# Designing a minibinder against TusB

A surface that mixes oily and acidic side chains poses a double problem: a binder must cover the nonpolar groups without stranding the charges away from water. This site on the Acinetobacter sulfurtransferase TusB presented F14, F42, L46, L68 and two prolines alongside the acids E18 and D39 and the histidine H72.

Target sequence: MQSISTLYIVQASFARIEQCLVELEHLIQPQDAVILMEDSVFALSLPVENHPMEKLQVLYVLESDAHLIPAHLSTLVNIINYVDFAQMVQNAEKVITWK

Starting binder: NSEESEELAEEVVEEVLEELGDVEPELAKEISDFAISAMLENVDFENPSSEGKRKVMRKAIEYAENFESEELQDYILEFTVRSLALLEERIKAQ

Modelled complex:
Amino acid sequence: MQSISTLYIVQASFARIEQCLVELEHLIQPQDAVILMEDSVFALSLPVENHPMEKLQVLYVLESDAHLIPAHLSTLVNIINYVDFAQMVQNAEKVITWK
Amino acid sequence: NSEESEELAEEVVEEVLEELGDVEPELAKEISDFAISAMLENVDFENPSSEGKRKVMRKAIEYAENFESEELQDYILEFTVRSLALLEERIKAQ
């Protein structure tokens, strides 16, 4: 229940953001989690119809990246600190960096 | 050189505008001018860095806040993300 099957750590460059979302849309399952890091936070600014976030209960962004989120989009994500992130990594069955 | 960078920025933004479309010509020009200026001011076209591109995006967020319409704010942000993505591709292809 509280464990995460696969935690996807998304660290795509600007040119790769959209394609990474397309790839993840085909891979993610309900028990998976996604954390968007650095440039990848701007995935929130892309209106992709089959956005993988629609299939997840929870999407994460680090506090250190929160200033990259437009205010009206902040309700789409859960902002977490590094302690929470470390706990997610420890509790996930698999951790995959997606670039 | 700065003339080549201006031409590339203009080409990138024009291509993104054609792809996204759907705004009035005066507004399209204003948004295009913003994106071109932001990219030229903050991105090293010889060796673009994530820091420079994030500065463009921070400027885009601030710029978008001048517009009350959330739909237009979202358009400006998408426009800017896609412009940076295409610029990155074109610089790599050189």
């Amino acid at each position: 229940m509280q464990s995460i099957s696969t935690l996807y750590i998304v660290q795509a460059s600007f040119a790769r953001i959209e394609q990474c979302l397309v790839e993840l849309e085909h891979l993610i399952q309900p028990q998976d989690a996604v954390i968007l890091m650095e440039d990848s936070v701007f995935a929130l600014s892309l209106p992709v119809e089959n956005h993988p976030m629609e299939k997840l209960q929870v999407l994460y962004v680090l506090e250190s990246d929160a200033h990259l989120i437009p205010a009206h989009l902040s309700t789409l994500v859960n902002i977490i600190n590094y302690v929470d992130f470390a706990q997610m990594v420890q509790n996930a069955e698999k951790v995959i960096t997606w670039k | 050189n700065s003339e080549e960078s201006e031409e590339l920025a203009e080409e990138v933004v024009e291509e993104v505008l054609e792809e996204l479309g759907d705004v009035e010509p005066e507004l399209a020009k204003e948004i295009s001018d913003f994106a071109i200026s932001a990219m030229l001011e903050n991105v090293d076209f010889e060796n673009p860095s994530s820091e420079g591109k994030r500065k463009v995006m921070r400027k885009a967020i601030e710029y978008a806040e001048n517009f009350e319409s959330e739909e237009l704010q979202d358009y400006i942000l998408e426009f800017t993300v896609r412009s940076l993505a295409l610029l990155e591709e074109r610089i790599k292809a050189q």

The 94-residue binder met the site mainly through helix 3 (including positions 53–57) and helix 4 (including 70–89). Every structure and outcome here was computed, and nothing was measured. Each mutant was built on the working design, the best so far, and compared with it. Mutations always refer to the binder.

## E78Y and V81A

In helix 4, E78 lay against target P47, and V81 against target L46. The mutant ranked far lower and had no reliable docking. Alanine may have left L46 underpacked, or tyrosine may have fitted poorly.

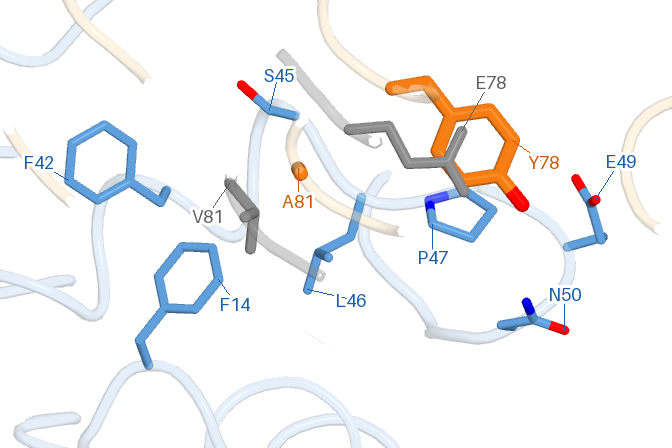
E78Y and V81A near target L46 and P47, with old side chains gray, new ones orange and target residues blue. In every panel, a dashed line is a polar contact in that particular model; the description keeps to bonds found in a majority of the models.

## R54N and E89D

R54 formed a salt bridge with target D39 and rested on F42, while E89 grazed target A15. Ranking fell sharply, and the binder's placement became uncertain. Short, neutral asparagine probably could not replace arginine's reach and charge.

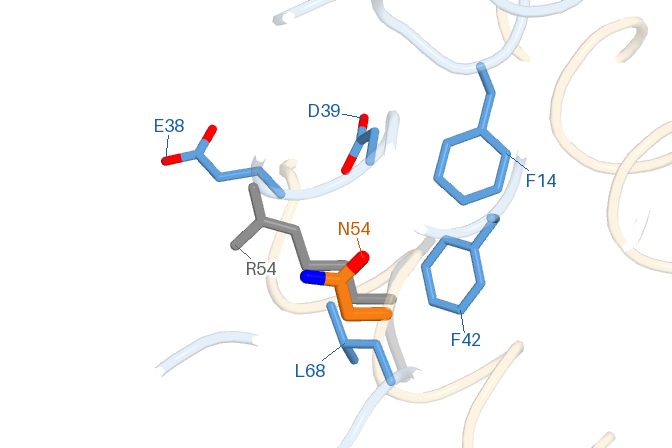
R54N near target D39 and F42.

## A85L and E88S

A85 touched target F14, and E88 hydrogen-bonded to the target backbone at F14 and A15. This pair ranked far lower, with no dependable complex. Serine was likely too short to reach that backbone, and leucine may have crowded the ring.

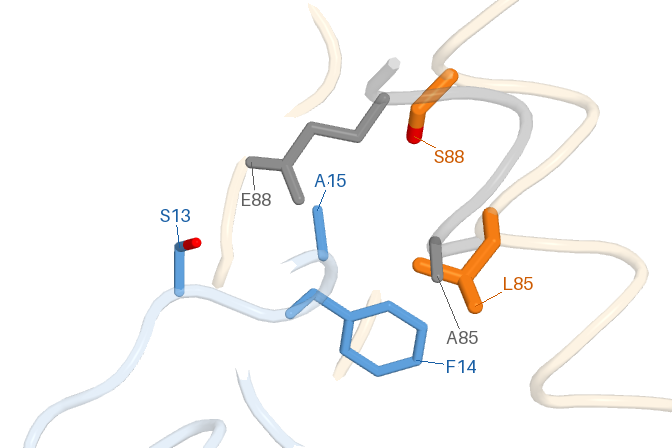
A85L and E88S beside target S13, F14 and A15.

## V81Q and A85G

V81 and A85 covered target L46 and F14, respectively. The mutant ranked much lower and found no convincing position. Both mutations weakened nonpolar character, and glycine may also have loosened the helix.

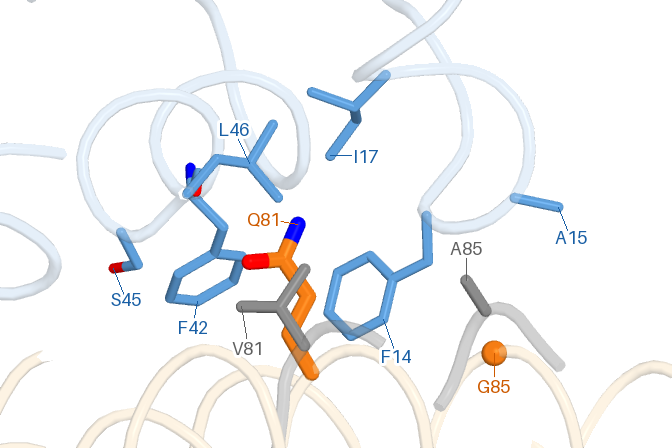
V81Q and A85G near target F14 and L46.

## L77N and R82Y

L77 sat on target P70, while R82 paired with target E18 and leaned on L46. The result ranked lower. N77 only brushed target S45 and P70, and Y82 kept its packing but offered E18 a neutral hydrogen bond. Binder R54 also moved from target D39 to D65, with binder K53 taking its place. Weaker packing and the lost charge pair at E18 were both plausible costs.

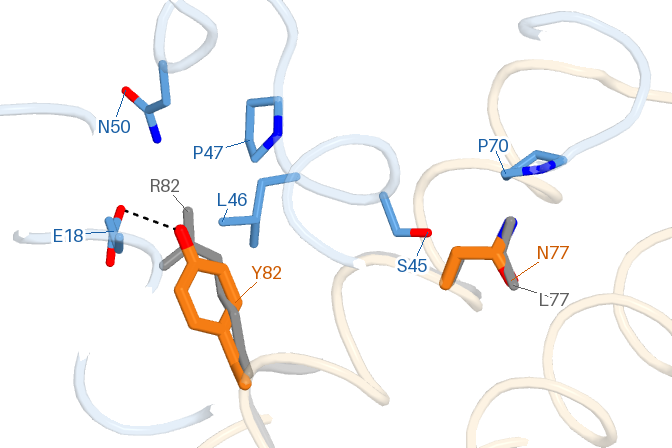
L77N and R82Y among target E18, L46 and P70.

## D74Y and E88I

D74 hydrogen-bonded to target H72, and E88 to the target backbone. Replacing them gave a far lower rank and no trustworthy docking. Isoleucine's side chain cannot hydrogen-bond, and tyrosine probably could not copy aspartate's compact geometry.

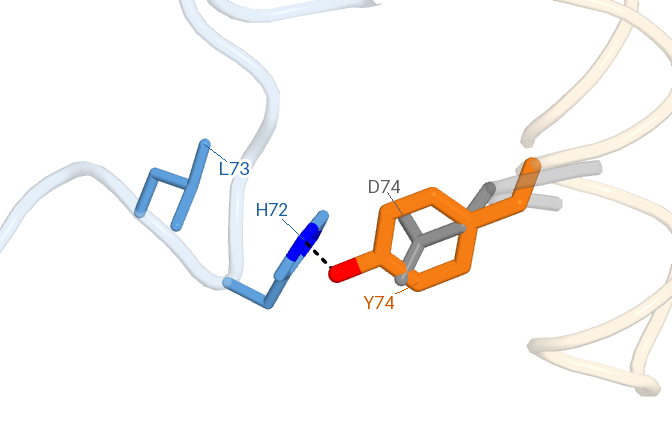
D74Y beside target H72 and L73.

## E78A and E88L

E78 touched target P47, and E88 held the backbone of target F14 and A15. This mutant ranked far lower, its binding mode unresolved. Leucine may have left backbone groups without a partner, while alanine offered P47 little surface.

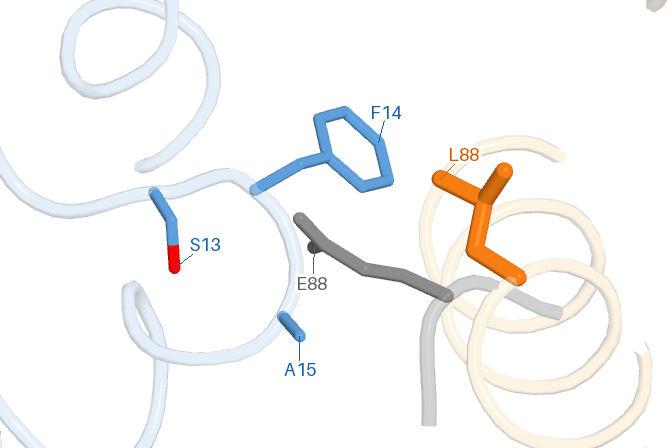
E88L near target S13, F14 and A15.

## Q73N and E89P

Q73 and E89 made only glancing contact with target H72 and A15. The mutant ranked lower. Both contacts stayed faint, but binder A85 left target F14, and binder E88 came near the like charge of target D39. Proline may have distorted the end of helix 4.

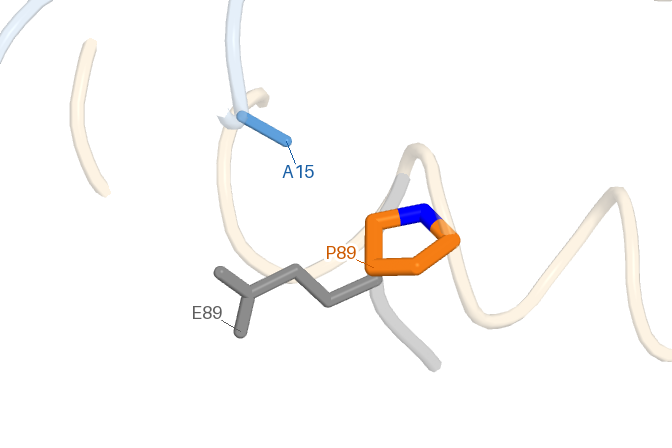
E89P beside target A15.

## L84K and E89D

L84 pressed against target F14, and E89 skimmed target A15. A far lower ranking followed, without a credible complex. Lysine likely put a charge where the ring favored a nonpolar neighbor.

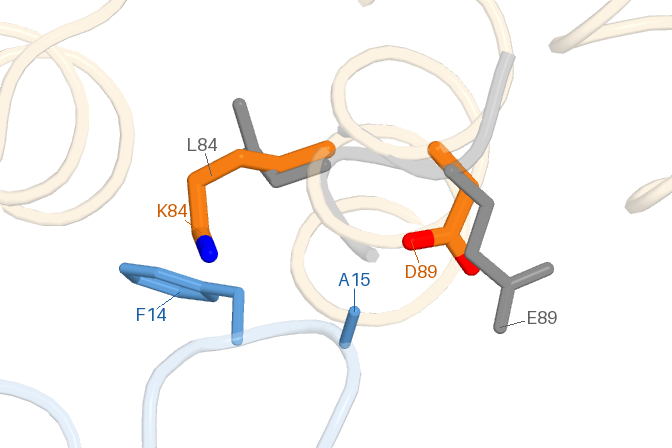
L84K and E89D near target F14 and A15, with the mutant laid onto the earlier design's pose.

## K53E and E78Y

K53 lay along target F14, and E78 along target P47. The pair ranked much lower and could not be placed reliably. Glutamate at 53 may have been repelled by target D39, although E78Y had already appeared in another undocked mutant.

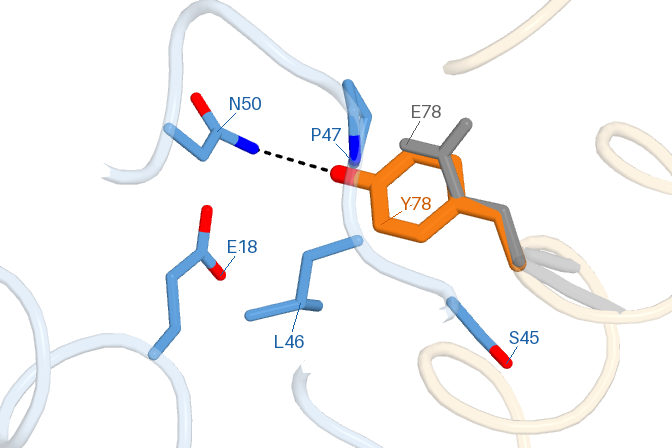
E78Y near target L46 and P47.

## K53Y and L84M

K53 and L84 both touched target F14. This mutant ranked far lower. The new residues still reached the ring, but binder A85 no longer did. Altered shapes may have disturbed the fit, though the contacts did not explain so large a drop.

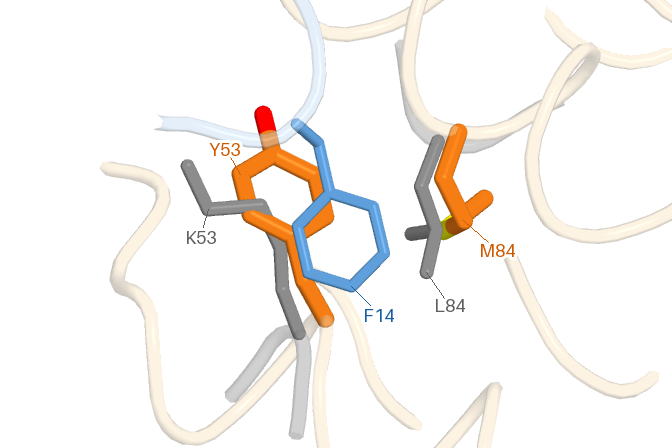
K53Y and L84M around target F14.

## E78I and R82Y

E78 rested on target P47, and R82 formed a salt bridge with target E18. Ranking dropped steeply. I78 still covered P47, while Y82 hydrogen-bonded to E18 and touched target L46. Both R82Y mutants had now declined, suggesting that a neutral bond was a poor substitute for the charge pair.

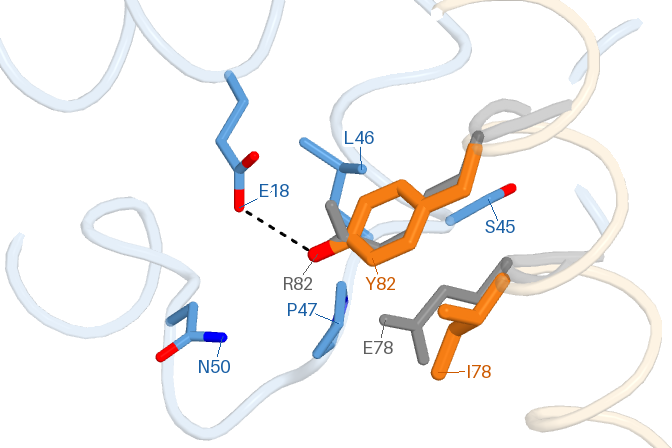
E78I and R82Y near target E18, L46 and P47.

## R54K and E89N

R54 engaged target D39 and F42, whereas E89 scarcely met target A15. The mutant ranked lower. K54 shifted to target E38 and L68, and N89 stayed peripheral. Binder K53 took over D39, binder V81 reached target F14, and binder E88 drew close to D39's like charge. Positive charge alone seemed insufficient at 54, perhaps because lysine lacks arginine's flat guanidinium group.

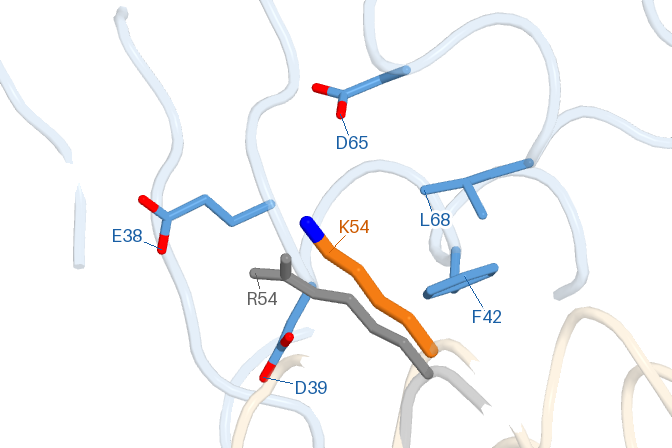
R54K among target E38, D39, F42 and L68.

## D74S and E88H

D74 and E88 supplied hydrogen bonds to target H72 and the target backbone. The result ranked far lower, with no well-defined docking. Both replacements were polar, so the length and charge of the original carboxylates may have mattered.

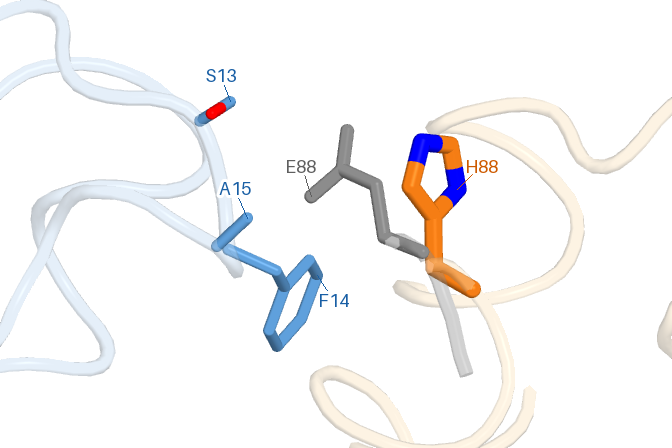
E88H beside target S13, F14 and A15.

## E70Q and L84N

E70 only grazed target H72, while L84 covered target F14. The mutant ranked lower. Q70 gained packing and a hydrogen bond with H72, and N84 still touched F14. Setting a polar amide against that ring may have outweighed any gain.

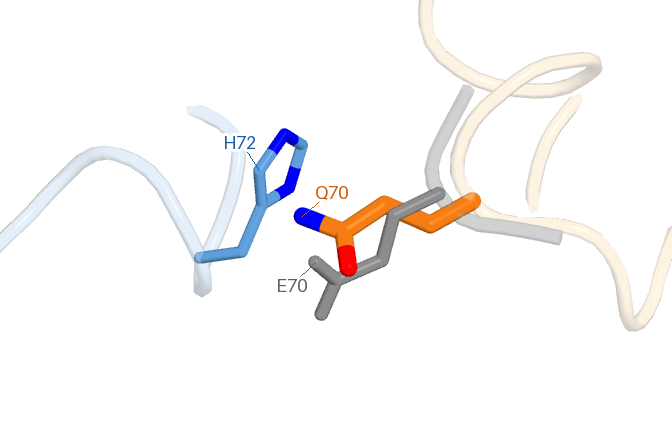
E70Q beside target H72.

## E70H and E89F

E70 and E89 lay at the margins, just reaching target H72 and A15. The pair ranked much lower. Both new rings remained marginal, so the contacts offered no explanation.

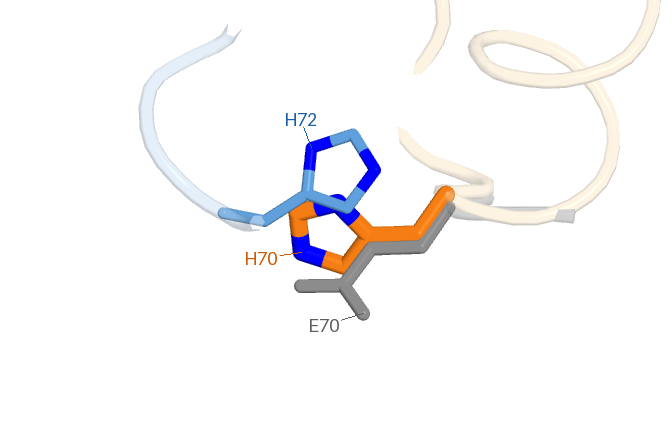
E70H near target H72.

## R82K and A85Y

R82 engaged target E18 and L46, and A85 touched target F14. This mutant ranked far lower and lacked a reliable placement. Tyrosine may have been too bulky for alanine's space, and lysine may have paired less well with E18.

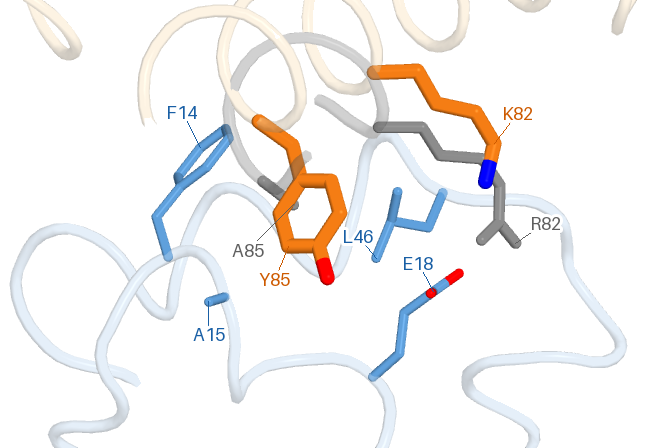
R82K and A85Y near target F14, E18 and L46.

## K53M and E70L

K53 lay against target F14, and E70 brushed target H72. The mutant ranked higher and became the working design. M53 kept the F14 contact, and L70 now packed against H72. Methionine plausibly preserved lysine's slender shape without its charge, which neither glutamate nor tyrosine had done. Leucine gave H72 a nonpolar partner, but neither mutation was tested alone.

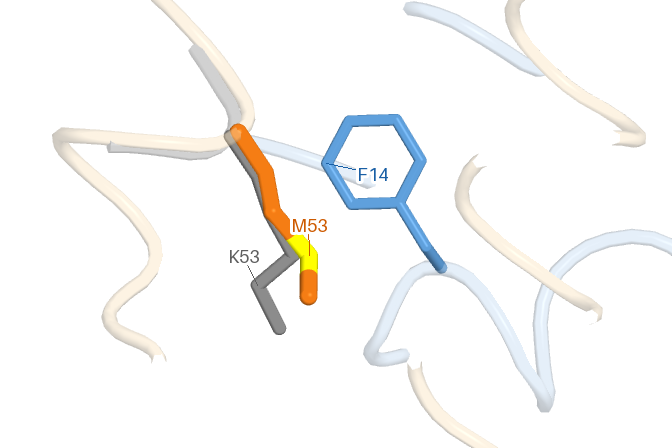
K53M beside target F14.

## V23I and E51G

V23 and E51, both in loops, had no persistent contact with the target. Added to K53M and E70L, the mutations ranked higher and were kept. Neither new residue engaged the target, but binder R58 gained contact with target L68. The effect was presumably indirect, perhaps through loop flexibility or the binder's internal packing.

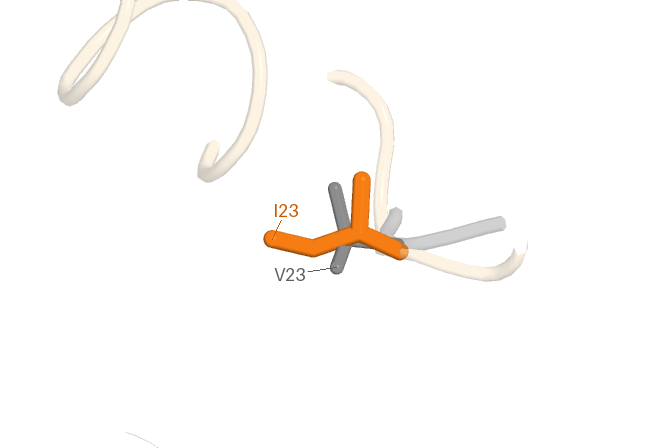
V23I, with no target residue close enough to be drawn.

## What this target wants from a binder

The best design carried V23I, E51G, K53M and E70L. It ranked far higher than the start, with a confidently predicted interface.

Final binder: NSEESEELAEEVVEEVLEELGDIEPELAKEISDFAISAMLENVDFENPSSGGMRKVMRKAIEYAENFESLELQDYILEFTVRSLALLEERIKAQ

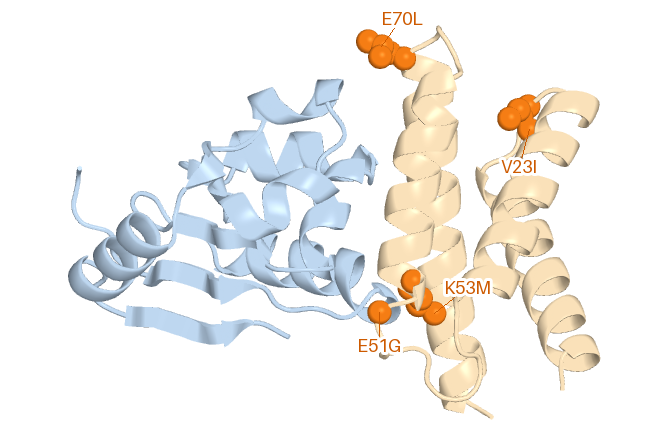
The whole final complex, with the target pale blue, the binder pale orange and side chains that differ from the start as orange spheres.

The predictions favored nonpolar cover of the right shape. Binder M53, M57 and L84 surrounded target F14, with M57 also reaching F42. Binder V81 covered target L46, L77 and I61 met target P70, and L70 lay against target H72. Binder R58 and I61 added packing on target L68.

Around this core, the predictions favored keeping particular charged side chains: arginines at 54 and 82 for target D39 and E18, aspartate at 74 for target H72, and glutamate at 78 against target P47. Glutamate at 88 bonded to target S13 and the backbone of F14 and A15, and every mutant that replaced it lost reliable docking.

They disfavored polar replacements at 77, 81 and 84, bulk or glycine at 85, tyrosine or glutamate at 53, and even lysine in place of the arginines. Mutants altering the peripheral E89 also ranked lower. Because mutations always came in pairs, these preferences remained inferences about individual positions.